Tuning a helical minibinder against the chaperone FliS

The target is the flagellar secretion chaperone FliS from Endozoicomonas.

Target sequence: MANSAAVNAYSKVQGGIAAEVATPQKLVQLLFSALMKDLHQARGFMERKQRREKAQCIDKALDILITLNSSIDMQAGGEISANLRALYQYCMQGLIQSNAQDDTNKLEEVIGLMGEIKSAWDAISDGSEVTDEKS

Starting binder sequence: DDDDLDELRELAQRLLDYFNEYYPGDDDEGRLIDKSLRVLIRILEDVDDDDDEEEREALRDFAEQIMQQFENYFDDDDEEIYALFRQLRNRFDQ

The predicted pose of the binder on its target:
């Protein structure tokens, strides 16, 4: 219930935000895109034992998560925003642990969780942009 | 347009460098400002050079949000940091 309901409610709140504010939907898209790139790079550097480069990618990812967490009122409201806040904080803690301990399983978990949210966000954006013409 | 993005990135980096040199506190608000500037720079690295006005407006609004967070944090008489913010905003406005 909470997972499927959260994704559906997240989509509905995002649609309302997009209708009233021109920039929050696009900025969130840009943030998710950059986050996933940094996380995938960190995974690659971790696999190659390149600890400095991995730490740099994780630091960039943490900065993005902090920004997403600080803008959560623009993403969702009510119980859905509490769930997103918990998710972002869980992922930030997971990245800190992953970086300190070279914990590949924790990094993969964060990639999976954030990838699901990004996919939901992208689906909202694609639907909004496709309405002009069925062709 | 590529030149514009490079200049935006350079201005954002100058702003970050100035902030870290002259506002080196470790309070929560200062750290949020530092990280927000780093995210702005990070996003500017990802933006391609197509004519997506929505992307430019989102980045301009993000920069404005950071500046609004700064208004109560900066010394009112720090002309250099306000000049850097104005240069950055002017580049977004073209």
């Amino acid at each position: 219930m909470a997972n499927s309901a959260a994704v559906n409610a997240y989509s509905k709140v995002q649609g309302g935000i997009a209708a009233e504010v021109a920039t929050p939907q696009k900025l969130v898209q840009l943030l998710f895109s950059a986050l996933m790139k940094d996380l995938h790079q960190a995974r690659g550097f971790m696999e190659r034992k390149q600890r400095r480069e991995k730490a740099q990618c994780i630091d960039k990812a943490l900065d993005i998560l902090i920004t997403l967490n600080s803008s959560i009122d623009m993403q969702a409201g009510g119980e859905i925003s509490a769930n997103l806040r918990a998710l972002y904080q869980y992922c930030m803690q997971g990245l800190i642990q992953s970086n300190a301990q070279d914990d590949t399983n924790k990094l993969e978990e964060v990639i999976g969780l954030m990838g699901e949210i990004k996919s939901a966000w992208d689906a909202i954006s694609d639907g909004s942009e496709v309405t002009d013409e069925k062709s | 347009d590529d030149d514009d993005l490079d200049e935006l990135r350079e201005l954002a980096q100058r702003l970050l460098d100035y902030f870290n040199e002259y506002y080196p506190g470790d309070d929560d608000e200062g750290r949020l400002i530092d990280k927000s500037l780093r995210v702005l720079i990070r996003i500017l690295e990802d933006v391609d050079d197509d004519d997506d006005e929505e992307e430019r407006e989102a980045l301009r609004d993000f920069a404005e949000q950071i500046m609004q967070q700064f208004e109560n944090y900066f010394d009112d008489d720090d002309e250099e940091i306000y000049a850097l913010f104005r240069q950055l905003r002017n580049r977004f406005d073209q």

All structures and binding outcomes described here are predicted by computer, and none has been measured.

The first mutant is V39L/E55K/F62P, and computed binding goes down. In the starting binder, Val39 on the second helix rests against the target's Asp63 and Ile64, while Glu55 and Phe62 on the third meet its Leu30, Leu27 and Thr67. The mutant cannot be placed reliably on FliS. Proline is a reasonable suspect, since it removes an aromatic ring and disrupts helical hydrogen bonding, but the swaps are not tested separately. The starting sequence remains the working design.

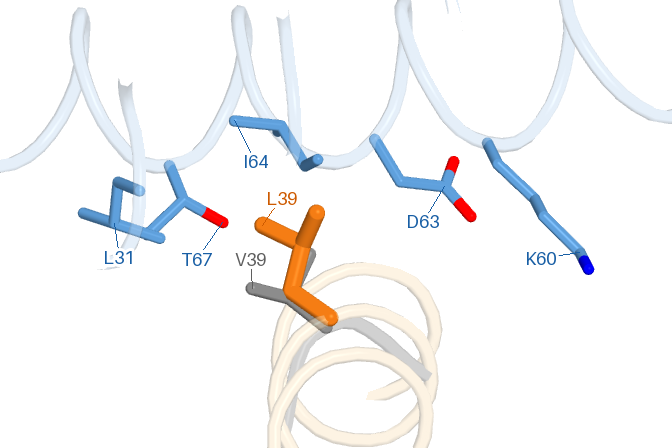
V39L overlaid on the earlier pose near the target's Asp63 and Ile64, with the old side chain in gray, the new one in orange and target residues in blue. In every panel, a dashed line is a polar contact in that particular model; the text goes by what most predictions agree on, which may be fewer bonds.

With Q69M, computed binding holds about level. Neither glutamine nor methionine at this third-helix position keeps a steady contact with FliS, so the greasier side chain apparently finds nothing to bury against. Gln69 stays.

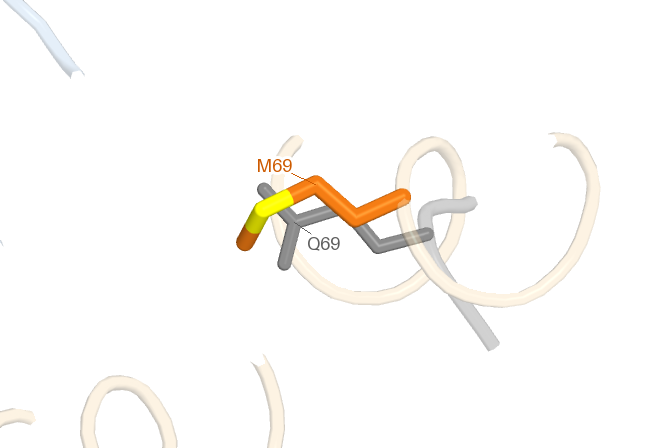
Q69M, with no target residue near enough to draw.

K35A/D46F/L59I sends computed binding sharply down. The binder's Lys35 and Asp46 had formed salt bridges with the target's Asp63 and Lys37, and its Leu59 lay against the target's Leu30. Alanine and phenylalanine cannot pair with charges, and isoleucine reshapes the hydrophobic contact. Any of these changes could contribute, and no dependable complex emerges to distinguish them.

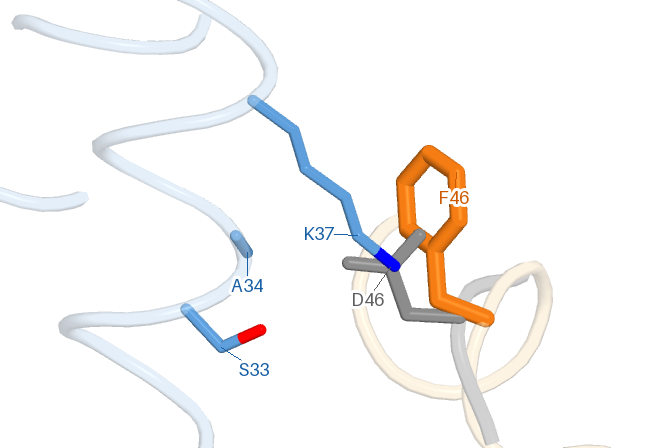
D46F overlaid on the earlier pose beside the target's Ser33, Ala34 and Lys37.

Next comes A58L, for which computed binding falls steeply. The binder's Ala58 tucks its methyl group against the target's Lys26 and Leu27, and with leucine there the binding arrangement becomes uncertain. The likely explanation is lack of room: where helices approach closely, a larger side chain can hold them apart even if its chemistry suits the surface.

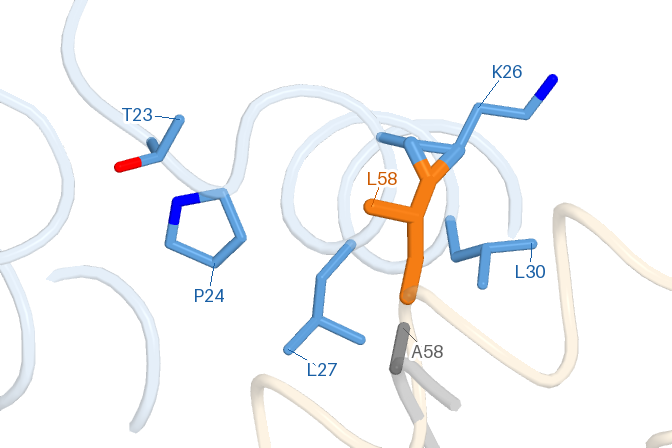
A58L among the target's Thr23, Pro24, Lys26, Leu27 and Leu30.

Computed binding also goes far down for V39I/E55K/A58S, which has no trustworthy placement on FliS. Isoleucine adds bulk by the target's Ile64, lysine reverses a charge near its Leu30, and serine brings a hydroxyl to its Leu27. Each swap sounds modest, but all alter interface residues, and their effects cannot be separated.

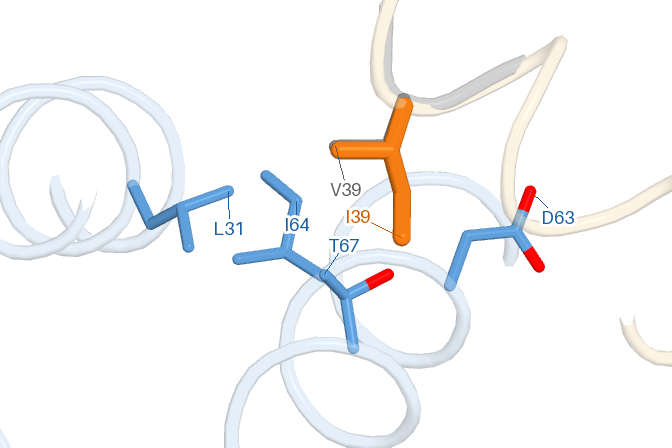
V39I overlaid on the earlier pose near the target's Leu31, Asp63, Ile64 and Thr67.

R42K/A58E/L59V gives a large drop in computed binding. The binder's Arg42, on the second helix, had a salt bridge to the target's Asp38 and a hydrogen bond to the backbone of its Ala34. The mutant's contacts are too uncertain to read. A larger, charged residue at binder position 58 would fit the crowding explanation, though the shortened side chains at 42 and 59 may also matter.

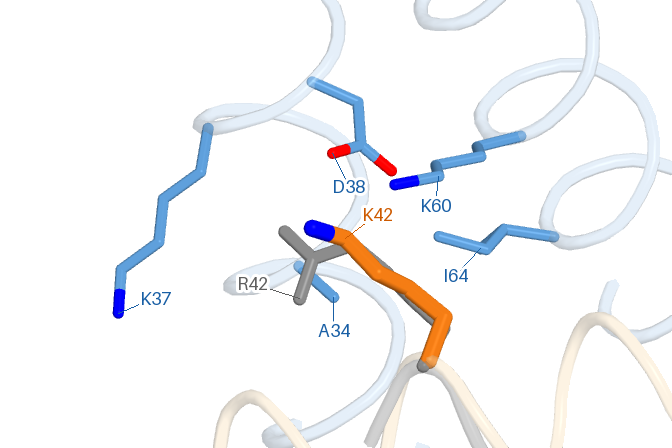
R42K overlaid on the earlier pose near the target's Ala34, Asp38 and Lys60.

With D61F, computed binding goes up. Asp61, on the binder's third helix, touched only the target's Thr23, to which it made a hydrogen bond. Phenylalanine gives up that bond but spreads across Thr23, Pro24, Leu27 and Met74. Covering this largely nonpolar patch, where a loop meets the target's helices, seems to be worth more than the polar contact. The mutant becomes the working design.

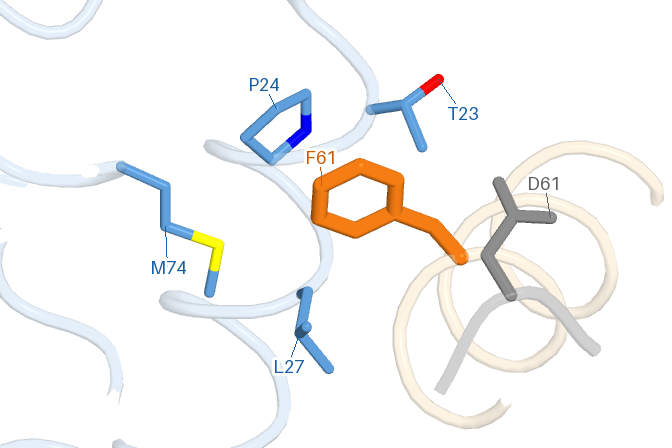
D61F with the target's Thr23, Pro24, Leu27 and Met74.

For D46S/E55Q/F62L, computed binding goes down a long way, and no convincing complex is found. Serine cannot keep the salt bridge to the target's Lys37, glutamine removes a charge beside its Lys26, and leucine replaces the ring that lay on its Leu27 and Thr67. Both electrostatics and shape could be responsible.

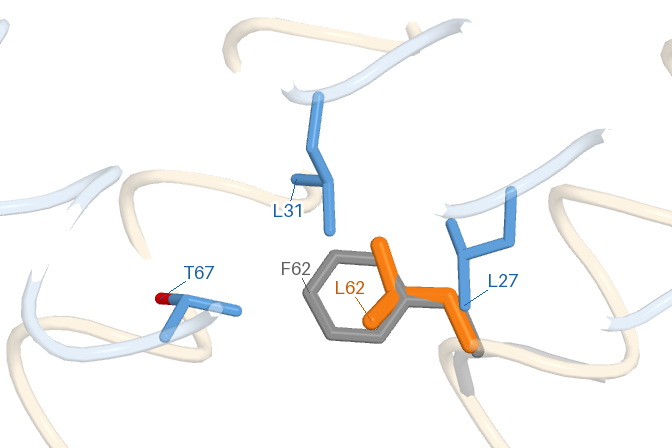
F62L overlaid on the earlier pose near the target's Leu27, Leu31 and Thr67.

L59E/F61R/F62Q lowers computed binding greatly. These binder positions had covered the target's Pro24, Leu27, Leu30 and their neighbors with hydrophobic side chains. All are now charged or polar, and the binder has no well-defined seat. Such groups are costly to take out of water, which probably makes them a poor collective match for this surface.

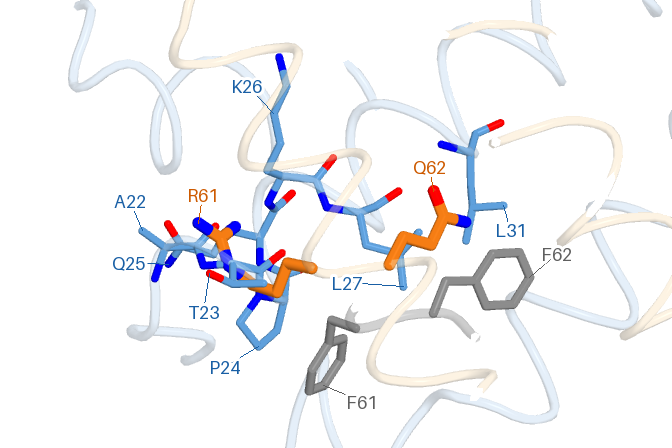
F61R and F62Q overlaid on the earlier pose near the target's Thr23, Pro24, Leu27 and Leu31.

The swap I43L raises computed binding. In the working design, Ile43 on the second helix touches the target's Leu31, whereas leucine leans on Leu30 instead. The two side chains have the same size and similar hydrophobicity, so the gain may come from the position of the branch or from leucine's greater preference for helices. Leu43 joins Phe61 in the working design.

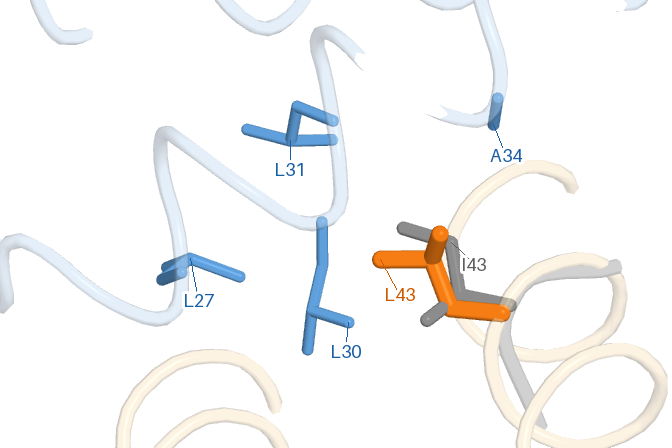
I43L beside the target's Leu27, Leu30, Leu31 and Ala34.

Under R42F, computed binding goes sharply down. The binder loses arginine's links to the target's Asp38 and Ala34 backbone and shifts position, leaving the phenylalanine just grazing the target's Asn69. This ring apparently fails to replace what arginine supplied, although the movement makes a precise cause hard to assign.

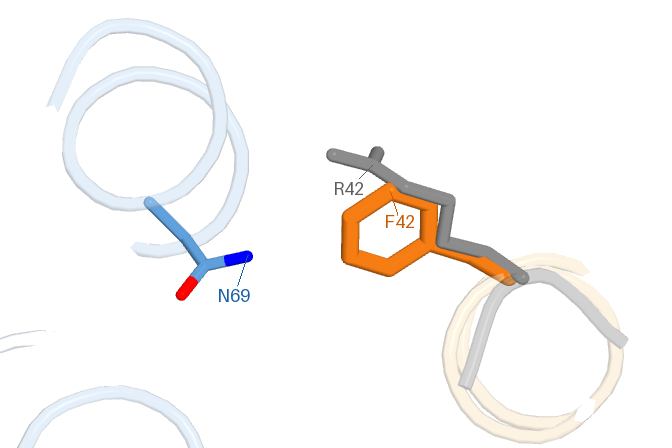
R42F near the target's Asn69, with the old binder overlaid on the new pose.

R38K/Q65V/N72D produces a steep fall in computed binding. The binder's Arg38 only brushed the target's Asp63, its Gln65 and Asn72 had no lasting contacts, and none of the replacements makes any. The contacts do not explain this result. An indirect effect is possible, since valine, for example, is less comfortable in a helix than glutamine.

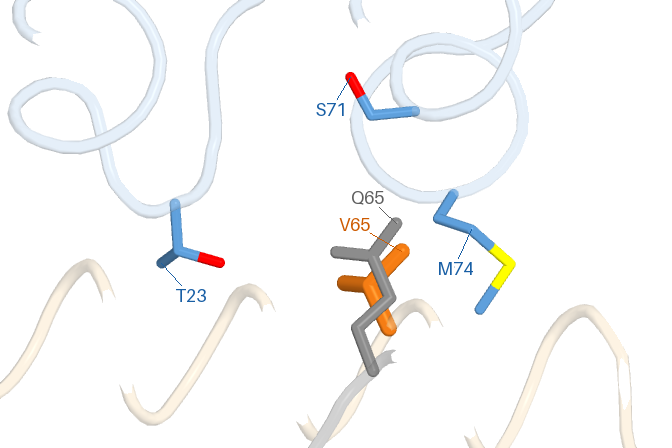
Q65V near the target's Thr23, Ser71 and Met74.

With K35R/S36A/R42P, computed binding drops heavily. Arginine at binder position 35 preserves the salt bridge to the target's Asp63 and the contact with its Ile66, while Ala36 loses only a faint touch on its Thr67. Pro42 gives up the bonds to the target's Asp38 and Ala34 and may distort the second helix. It is the likeliest cause, though not an isolated one.

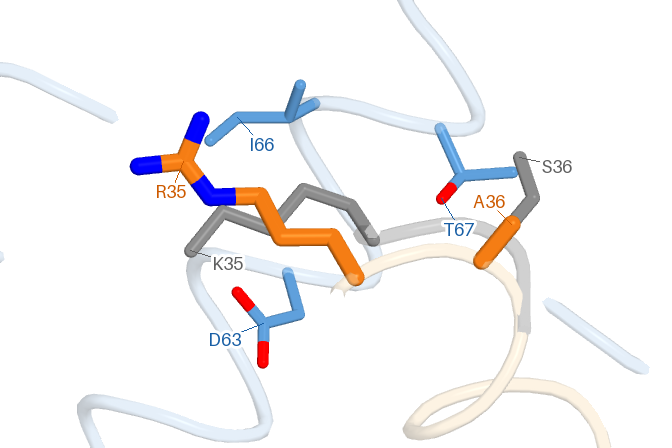
K35R and S36A with the target's Asp63, Ile66 and Thr67.

Computed binding goes far down with R42F/L43K/Q68L. The binder adopts a different pose, in which Lys43 reaches the target's Gln89 and Gln93, Leu68 meets its Ala100, and Phe42 skims its Asn69. New contacts need not signal a better fit. R42F was already damaging alone, and a charge in place of the leucine that touched the target's Leu30 may add to the trouble.

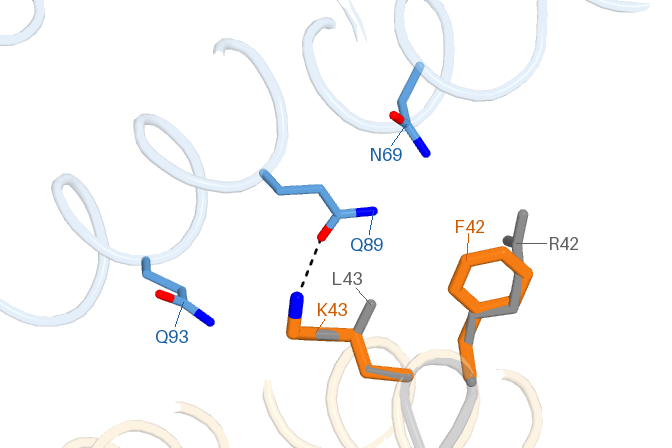
R42F and L43K near the target's Asn69, Gln89 and Gln93, with the old binder overlaid on the new pose.

P24D leaves computed binding essentially unchanged. This proline belongs to a binder loop, and neither it nor aspartate engages FliS consistently, which probably accounts for the tolerance. The swap is not kept.

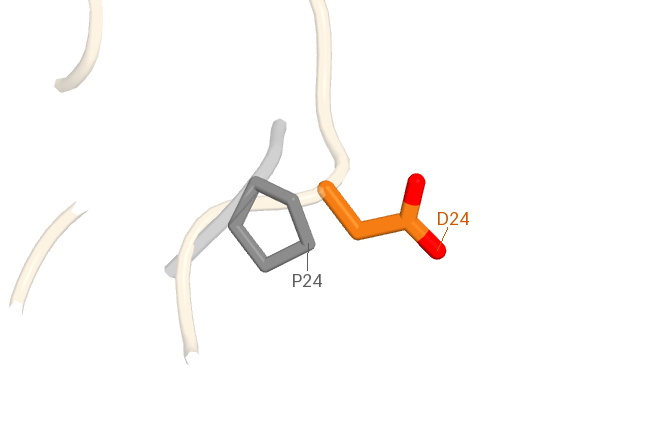
P24D in the binder, with no target residue close enough to show.

For Y73D, computed binding again stays about the same. Trading an aromatic ring for a small acid is chemically drastic, but neither holds a contact with FliS from this third-helix position. The working design retains Tyr73.

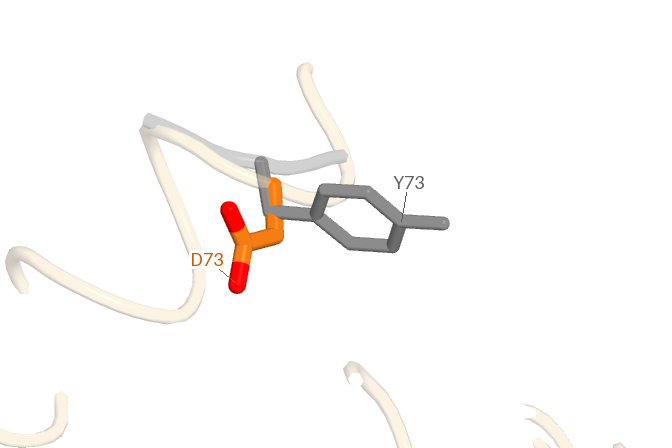
Y73D, with no target residue within drawing range.

With R42K alone, computed binding goes down. Lysine keeps the salt bridge to the target's Asp38 and touches its Ile64, but the hydrogen bond to its Ala34 backbone disappears and the binder shifts. Positive charge is evidently not the whole story here, and arginine's longer reach and broad, flat tip may fit the site better.

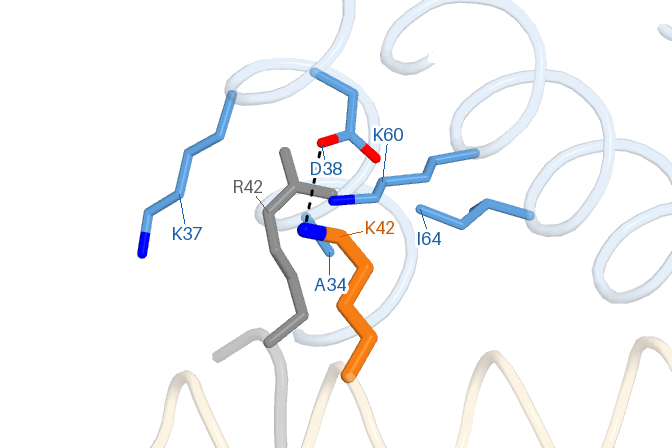
R42K among the target's Ala34, Asp38, Lys60 and Ile64.

L32V/E55T/N72D takes computed binding up. On the binder's second helix, Leu32 touched the target's Ser70, whereas valine meets its Ile66, a more natural hydrophobic partner. Thr55 maintains the contact with the target's Leu30 using a shorter, uncharged side chain, and position 72 remains out of contact. Elsewhere, the binder's Gln65 now rests on the target's Met74, and its Gln69 hydrogen bonds to the backbone of the target's Ser70. A subtle reseating may explain the gain, but no single swap can claim it. All three enter the working design.

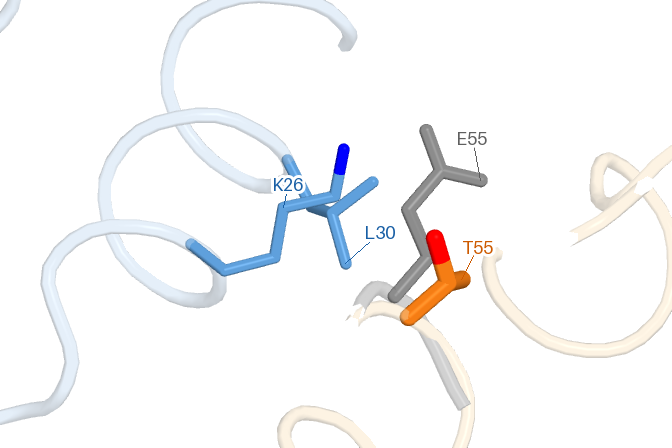
E55T next to the target's Lys26 and Leu30.

R42Y makes no clear difference to computed binding. In this working design, the binder's Arg42 pairs with the target's Asp38 but also lies against its like-charged Lys60. Tyrosine loses both the attraction and the repulsion, and settles against Lys60 and Ile64. Meanwhile the binder's Asp46 bridges to the target's Lys37, and its Gln69 hydrogen bonds to the target's Ser70. These changes may cancel, so the Asp38 salt bridge is not indispensable. Phenylalanine fared much worse in an earlier background, and either the hydroxyl or the intervening swaps could explain the difference. Arg42 stays.

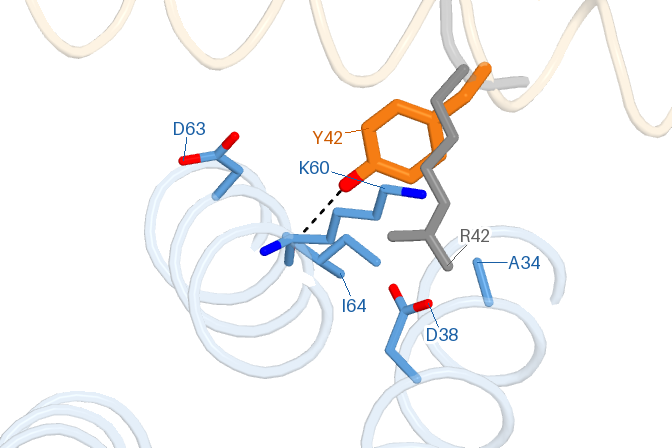
R42Y among the target's Asp38, Lys60 and Ile64.

The best design therefore carries L32V/I43L/E55T/D61F/N72D. Its computed binding is far above that of the starting binder, and its interface is predicted with confidence.

Final binder sequence: DDDDLDELRELAQRLLDYFNEYYPGDDDEGRVIDKSLRVLIRLLEDVDDDDDEETREALRFFAEQIMQQFEDYFDDDDEEIYALFRQLRNRFDQ

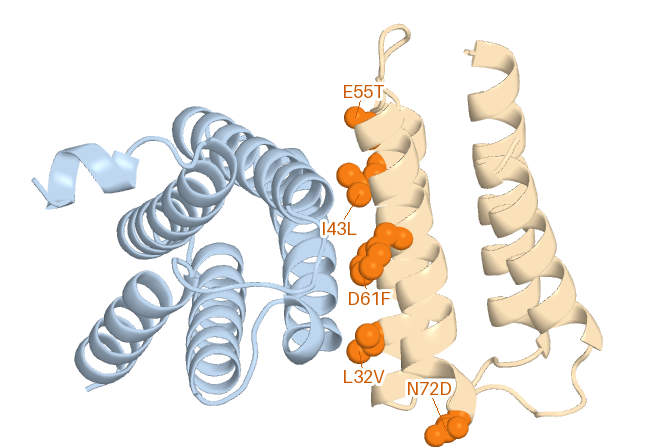
The final complex, with FliS in pale blue, the binder in pale orange and side chains that differ from the start as orange spheres.

Against FliS, the predictions favor a binder whose third helix covers the surface around the target's Pro24, Leu27 and Leu30. That means phenylalanines at binder positions 61 and 62, leucine at 59 and a small alanine at 58, with Glu54 beside the target's Lys26 and Thr55 on its Leu30. Farther along, the binder's Gln65 and Gln69 reach the target's Met74 and Ser70.

On the second helix, the favored design sets compact valines at 32 and 39 against the target's Ile66 and Ile64, and positive charges at 35 and 42 opposite its Asp63 and Asp38. Tyrosine serves about as well as arginine at 42 in the final background. Leucine is preferred to isoleucine at 43, although it is not among the final design's steady contacts.

The predictions argue most directly against bulk at binder position 58, and against lysine or phenylalanine at 42. The combined mutants also caution against proline within the contacting helices and against polar or charged residues across 59, 61 and 62. The swaps tried at the binder's outlying positions 24 and 73 offer no predicted gain.